Engineer: The surface in question is a mostly helical face of a type II toxin-antitoxin RelE/ParE family toxin from Capnocytophaga, with a little strand and loop alongside. The binder covering it is a nanobody.

The target sequence is: MDTLKIVWLPQARIQFHEIITYWAEELESVSYVQKIREDVQRVLEILKFSPRIGRTVEDTNEEVRRVTILRNYSIFYKWVEDYHEIQIIAFWDNRNDPNKLDLSY

The starting nanobody is: EVQLVESGGGLVQAGGSLRLSCAASGSIIGIGLNRWYRQAPGKQRELVASIFSSGRKKYVDSVKGRFTISRDNAENTLYLQMNSLKPEDTAVYYCWDLNAFILSDDYWGQGTQVTVSS

The predicted pose of the binder on its target:
């Protein structure tokens, strides 16, 4: 068990799907949606070996970390060592109202 | 994993009609976003028609009034009815499902050839 397991929590799954759906419906080309998917996958593969690359998020007892994707999106995650997991707790469009972001997982 | 298979292409005279079908080997997940694309030789793949989660439909200008996208969720099938076909409609046609696209690294398959003779 040399790599960590990626687990998408329900909020993050919904947020990711909503963002992907929005752009898929707005754009005729698939290239941007594909780029988001590819960059997300690249970061998740890195997190499996290097869970501390994300910056710690203030006011989360240093439990939540953040990695930015395409400058416009953030992956918020926890590294849960006891379960050998990285839990994806939010997928966020950084242009949204930050007061609506819920990291209390 | 969902696989999509296009069919219904063929050789047809200008002014004729064809109905393309797209069957999924699983299900077309939900009633989300589906599309048809086409690619003529030496050109980039282009959008032809979309059907949105709301049921709203959108078409590229060159096919408006001639093509109709539809789906049958009970049969898990996407359709493209093509009427008043023109030689410039000659291309390989591909169906597209957002959820299948997200899940696959190598999404685009063989498509179905449509050839319109004048």
């Amino acid at each position: 068990m040399d790599t960590l397991k990626i687990v998408w929590l329900p909020q993050a799954r919904i947020q990711f799907h909503e963002i992907i759906t929005y752009w898929a419906e707005e754009l005729e080309s698939v290239s941007y949606v594909q780029k988001i998917r590819e960059d997300v996958q690249r970061v998740l593969e890195i997190l499996k070996f290097s869970p501390r690359i994300g910056r710690t998020v203030e006011d989360t007892n240093e439990e939540v970390r953040r990695v930015t994707i395409l400058r416009n999106y953030s992956i918020f995650y926890k590294w849960v060592e006891d379960y050998h997991e990285i839990q994806i707790i939010a997928f966020w469009d950084n242009r949204n109202d930050p007061n609506k972001l819920d990291l209390s997982y | 994993e969902v696989q999509l298979v296009e069919s219904g292409g063929g050789l047809v005279q200008a002014g004729g009609s064809l109905r393309l079908s797209c069957a999924a080997s699983g299900s077309i997940i939900g009633i989300g976003l589906n599309r048809w694309y086409r690619q003529a030789p030496g050109k980039q793949r282009e959008l032809v028609a979309s059907i949105f989660s709301s049921g709203r439909k959108k078409y590229v200008d060159s096919v408006k009034g001639r093509f109709t996208i539809s789906r049958d969720n009970a049969e898990n099938t996407l359709y493209l009815q093509m009427n008043s076909l023109k030689p410039e409609d000659t291309a390989v046609y591909y169906c597209w499902d957002l959820n299948a696209f997200i899940l696959s690294d190598d999404y685009w398959g063989q498509g179905t050839q449509v050839t319109v003779s004048s």

Analyst: Both the structures and the binding outcomes here are computed predictions, not measurements. Residues are numbered sequentially along each chain, without an antibody numbering scheme. Every swap is in the binder, and each mutant is compared with the baseline, meaning the best design so far.

Engineer: The first mutant combines N99->Q, F101->Y and L103->F, all in CDR3. What do the original residues touch, and how does it fare?

Analyst: The starting nanobody has no reliable placement, so its contacts are unknown. The mutant comes out ahead in the prediction and becomes the baseline. Q99 rests on target H17, and F103 lies against target W8, R13 and F16. Y101 meets target V33, Q34 and R37, with a hydrogen bond from its backbone to R37. The aromatic rings plausibly anchor the loop, but no single swap can take the credit.

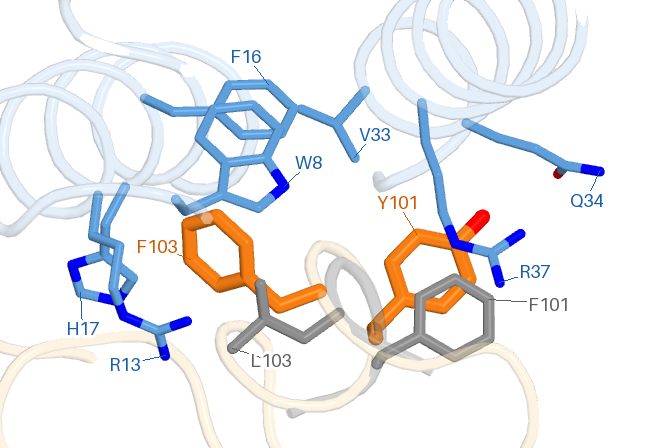
F101->Y and L103->F are shown near target W8, R13, F16 and R37, with the old binder laid onto the new pose, old side chains gray, new ones orange and target residues blue. Only one of the repeated predictions is pictured each time, with dashes for its possible hydrogen bonds; the text counts only contacts that most of the models share.

Engineer: What about S53->K with K57->T, in CDR2?

Analyst: S53 hydrogen-bonds to target E25 through both backbone and side chain, while K57 has no lasting contact. Predicted binding is greatly improved, and both swaps carry forward. K53 keeps the backbone bond and leans on target T21; T57 stays off the target. Binder S54 gains a hydrogen bond to E25 and binder R35 reaches target V30, though binder S104 loses its backbone bond to target R37. Moving a positive charge toward the acidic patch may help, but the two swaps are not separated.

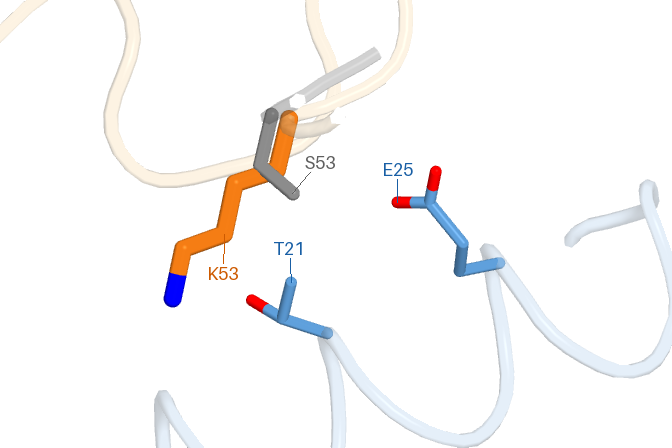
S53->K is shown with target T21 and E25.

Engineer: How does F52->V do?

Analyst: The F52 ring in CDR2 spans target A24, E25 and E28. This swap is predicted to destabilize the complex severely, so it is dropped. Valine reaches only E25, and binder Y101 loses contact with target V33. A small, branched side chain probably cannot cover the alanine and glutamate carbons as a broad ring does.

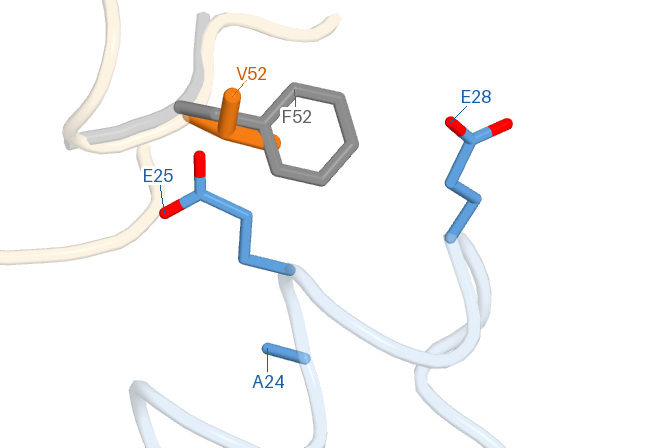
F52->V is shown with target A24, E25 and E28.

Engineer: And Y101->F, restoring the starting residue?

Analyst: Y101 sits against target V33 and R37, with its backbone bonded to R37. The mutant is inferior by the score, and tyrosine stays. Phenylalanine keeps those interactions and even adds target Q34. The hydroxyl therefore seems useful, although the contacts do not show why.

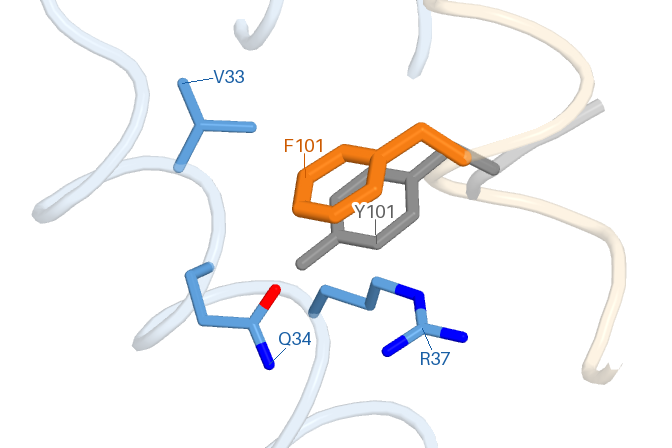
Y101->F appears beside target V33, Q34 and R37.

Engineer: Take L33->Q in CDR1 together with F52->L and R56->K in CDR2.

Analyst: L33 grazes target A24 and V30, F52 covers target A24, E25 and E28, and R56 lies along E28 in a salt bridge. The mutant falls far behind in the prediction, with no dependable placement from which to read contacts. Losing the ring at binder position 52 is a reasonable suspect, given the valine result, but either other swap could contribute.

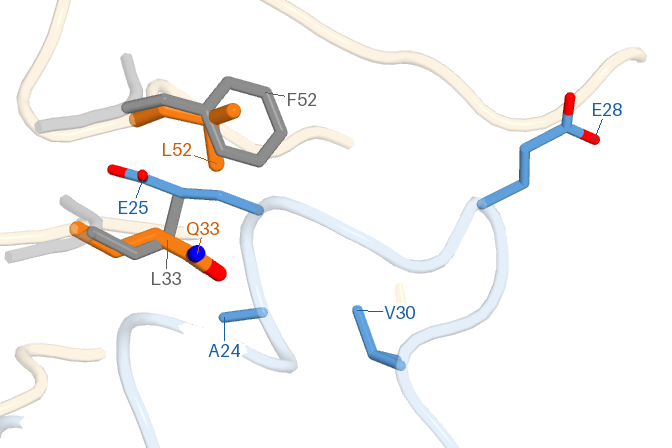
F52->L and L33->Q are shown with target A24, E25, E28 and V30.

Engineer: What happens with I102->L in CDR3?

Analyst: I102 nestles against target F16, H17 and I20. The swap is predicted to stabilize the complex and joins the baseline. Leucine touches the same residues, so its different branching may simply fit this largely hydrophobic patch better. Elsewhere, binder L98 gains target H17 and binder R56 adds a salt bridge to target E25. In exchange, binder K53 loses its backbone bond to E25, and binder Y101 slips off target V33.

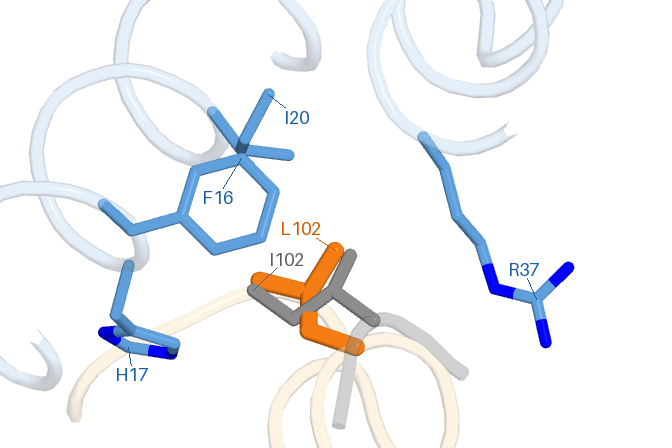
I102->L is shown among target F16, H17, I20 and R37.

Engineer: How about R35->A in CDR1 with F103->W in CDR3?

Analyst: R35 contacts target V30, and F103 meets target W8, R13 and F16. Predicted binding is reduced, so neither swap is kept. Tryptophan retains the same partners, while alanine only brushes V30. Binder L33 and L47 now meet V30 and binder Y37 hydrogen-bonds to target Q34, but binder I31 loses target H17, and binder F52 loses target A24 and E25. This suggests a less favorable seating of the nanobody, which either swap might cause.

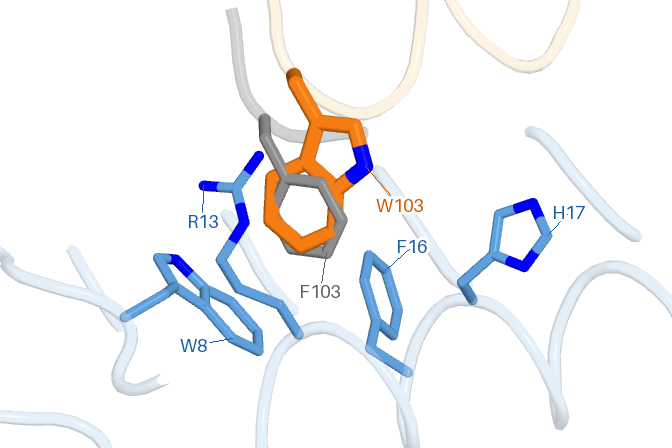
F103->W appears with target W8, R13, F16 and H17.

Engineer: What does R56->P do?

Analyst: R56 forms salt bridges with target E25 and E28. This mutant comes out behind in the prediction. Proline makes no persistent contact, and a new bridge from binder K58 to E28 apparently does not compensate. The lost charge pairing is the likely cost, though proline may also constrain CDR2.

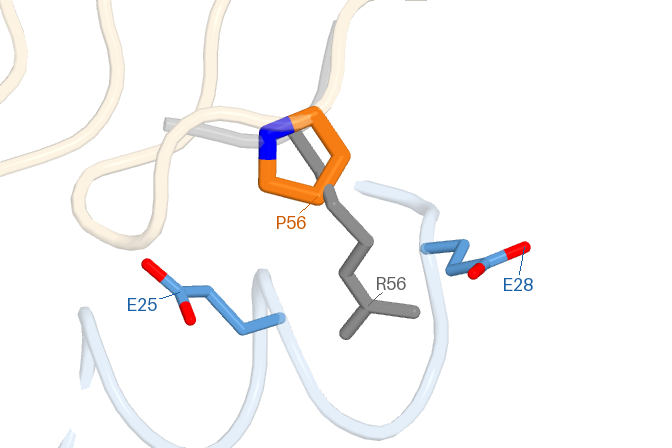
R56->P is shown with target E25 and E28.

Engineer: Consider L98->S, Y101->D and F103->Y, all in CDR3.

Analyst: L98 lies across target H17, I20 and T21. Y101 contacts and backbone-bonds to target R37, and F103 covers target W8, R13 and F16. The combination is far inferior by the score, and its position on the target becomes uncertain. Every swap here adds polarity, which probably undermines the loop's hydrophobic packing, but their separate effects are unknown.

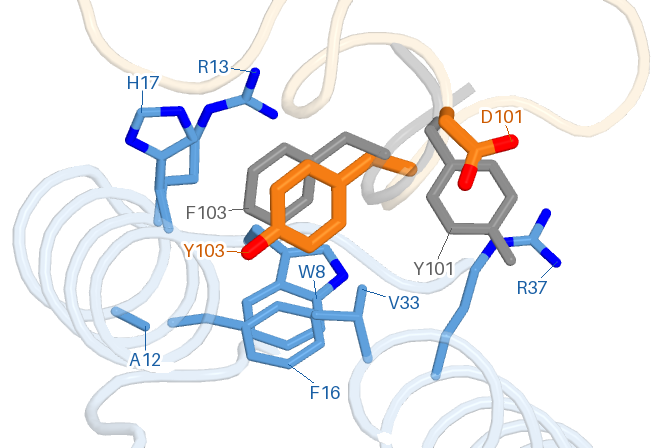
F103->Y and Y101->D are shown with the mutant laid onto the earlier design's pose, near target W8, R13, F16, V33 and R37.

Engineer: And A100->V, in the same loop?

Analyst: A100 has no regular partner on the target. Predicted binding is essentially unchanged, and the baseline keeps alanine. Valine finds no partner either, which may explain the tolerance. Binder Y101 regains target V33 and binder Y107 meets target R37, with no evident benefit.

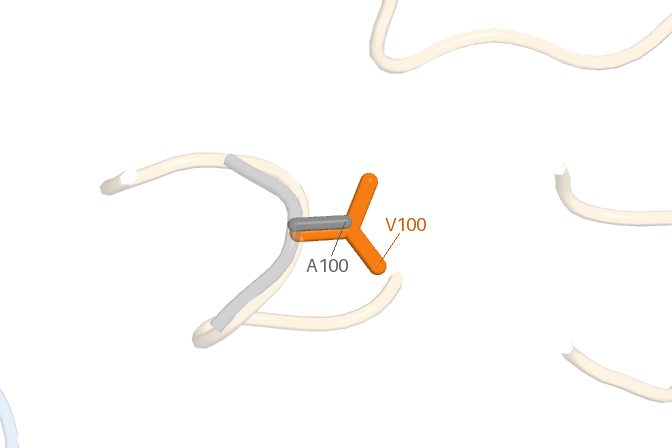
A100->V is shown with no target residue close enough to draw.

Engineer: Suppose A100->V comes with I29->L and I31->L in CDR1.

Analyst: Of the original residues, only I31 steadily touches the target, at H17. The mutant comes out about level in the prediction and is not adopted. L31 skims target H17 and T21, while L29 and V100 make no lasting contact. Binder K58 trades its hydrogen bond to the backbone of target E28 for a salt bridge with that residue. Binder Y101 regains target V33, and the backbone of binder S104 bonds to target R37. These conservative swaps seem easy to accommodate.

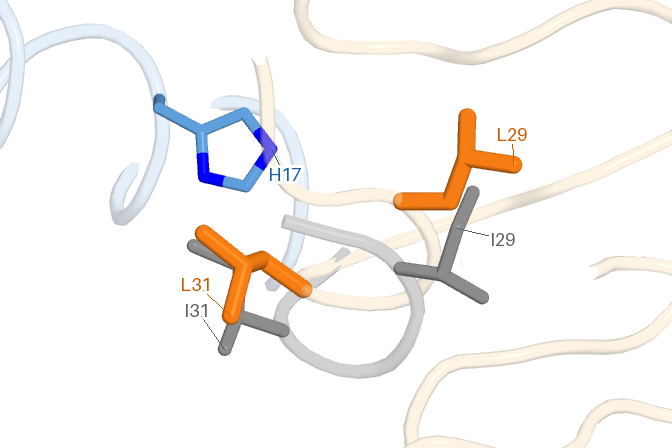
I31->L and I29->L are shown with target H17.

Engineer: What of G32->S in CDR1, with Y101->K and F103->L?

Analyst: G32 lightly touches target H17 and T21, Y101 holds target R37, and F103 rests on target W8, R13 and F16. Predicted binding is sharply reduced, and no trustworthy arrangement emerges. Two rings disappear, lysine may repel R37, and serine adds bulk near the helix. Any of these could matter.

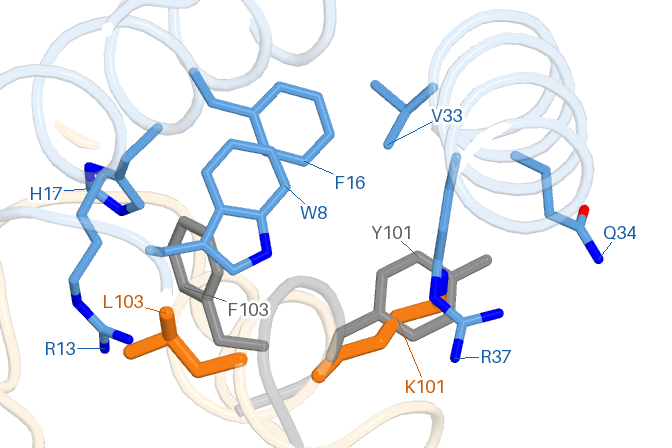
F103->L and Y101->K are shown with the mutant laid onto the earlier design's pose, near target W8, R13, F16 and R37.

Engineer: How does S54->N fare alongside Y101->H?

Analyst: S54 bonds to target E25 through its backbone and hydroxyl, while Y101 lies against target R37 and bonds to it through the backbone. The pair is predicted to destabilize the complex greatly, leaving the new contacts unresolved. Disturbing CDR2 and CDR3 together may weaken two attachment points at once, though the blame cannot be divided.

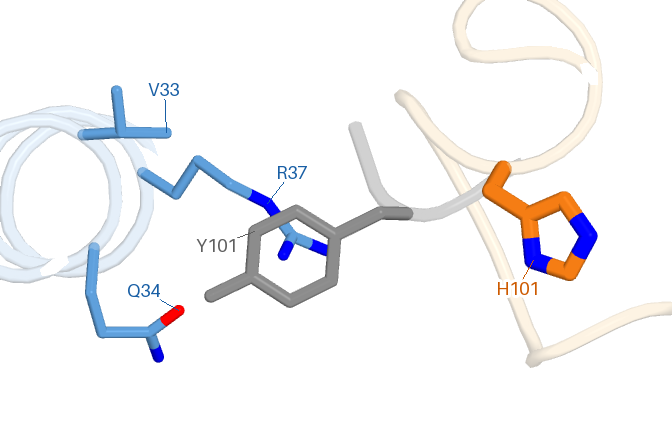
Y101->H appears with target V33, Q34 and R37.

Engineer: What about G55->D in CDR2?

Analyst: G55 makes no sustained contact. The mutant is roughly equal by the score, so glycine remains. Aspartate also stays clear of the target, although binder F52 loses its contact with target E28. Presumably the new charge sits far enough from the target's glutamates to be tolerated.

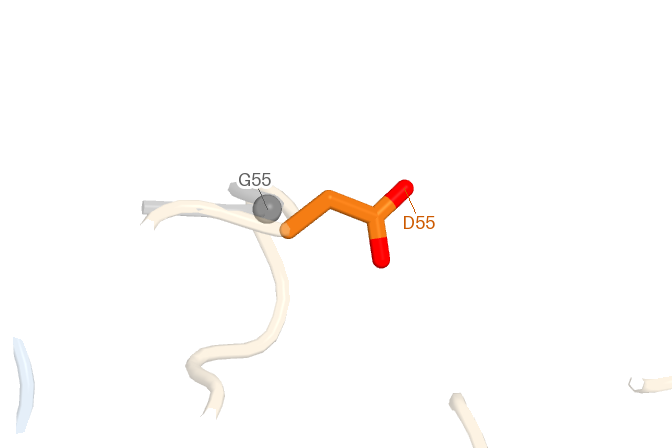
G55->D is shown without target residues, as none is near enough to draw.

Engineer: And S54->G paired with S104->D in CDR3?

Analyst: S54 has its backbone and side-chain bonds to target E25, and S104 just reaches target R37. The mutant lands behind the baseline in the prediction. Glycine keeps only the backbone bond, D104 remains marginal to R37 with no salt bridge, and binder K53 recovers its backbone bond to E25. Losing the serine hydroxyl at position 54 is a plausible cost, but that swap is not isolated.

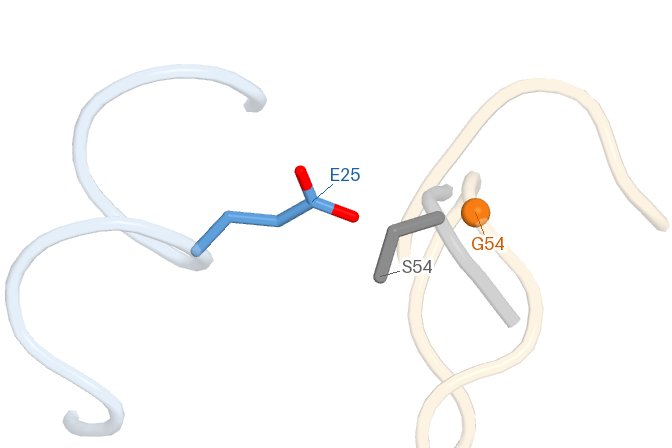
S54->G is shown with target E25.

Engineer: What does G32->Y do by itself?

Analyst: G32 makes only glancing contact with target H17 and T21. This mutant is far inferior by the score. Tyrosine does settle against H17, but binder I31 loses its own contact there. The site may have little room for a side chain, or CDR1 may need a backbone shape that favors glycine. Either would also fit the earlier mutant containing serine here.

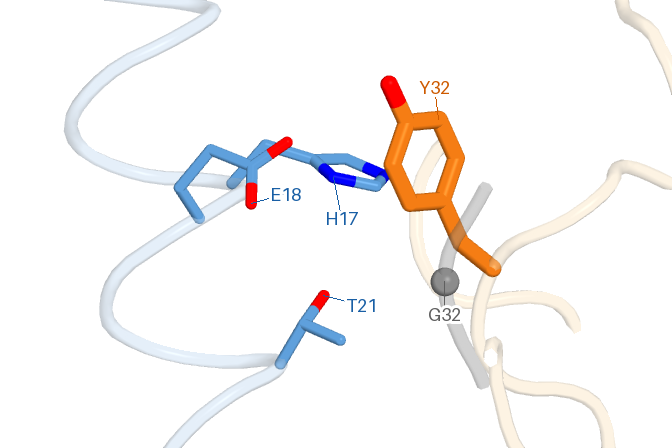
G32->Y appears beside target H17, E18 and T21.

Engineer: How about K53->E, F103->N and S104->A together?

Analyst: K53 leans on target T21, F103 covers target W8, R13 and F16, and S104 brushes target R37. Predicted binding is greatly reduced, and the nanobody cannot be placed with confidence. Glutamate may be repelled by target E25, and asparagine offers little of a ring's hydrophobic surface, but these are inferences from a combined change.

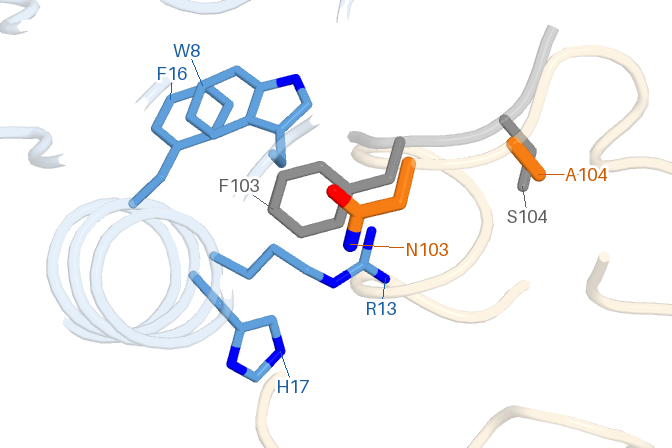
F103->N and S104->A are shown with the mutant laid onto the earlier design's pose, near target W8, R13, F16 and H17.

Engineer: Which design is best overall?

Analyst: It is the one carrying S53->K, K57->T, N99->Q, F101->Y, I102->L and L103->F. It comes out far ahead of the start in the prediction, with moderate confidence in its modelled interface.

Its sequence is: EVQLVESGGGLVQAGGSLRLSCAASGSIIGIGLNRWYRQAPGKQRELVASIFKSGRTKYVDSVKGRFTISRDNAENTLYLQMNSLKPEDTAVYYCWDLQAYLFSDDYWGQGTQVTVSS

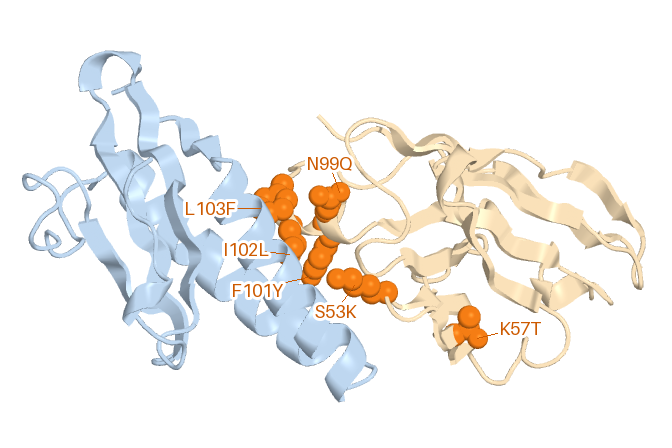
The whole final complex is shown with the target pale blue, the binder pale orange and the side chains that differ from the start as orange spheres.

Engineer: So what does this target want from a binder?

Analyst: The predictions favor a largely hydrophobic CDR3 along the target's H17, I20 and T21 face. Binder L98 and Q99 sit there, and leucine is preferred to isoleucine at 102. Binder F103 covers target W8, R13 and F16; every mutant replacing it falls behind, though always with other swaps present. At binder 101, beside target R37, tyrosine is preferred to phenylalanine.

Around target E25 and E28, they favor a CDR2 with a broad ring at 52, a positive arginine at 56 and, less certainly, lysine at 53 and a hydrogen-bonding serine at 54. Binder I31, R35 and K58 add contacts with target H17, V30 and E28, respectively.

Binder positions 29, 31, 55 and 100 tolerate the swaps tried, without gain. The predictions argue against adding bulk at binder G32, shrinking F52, giving up the R56 salt bridges, or trading the CDR3 rings for small or charged side chains.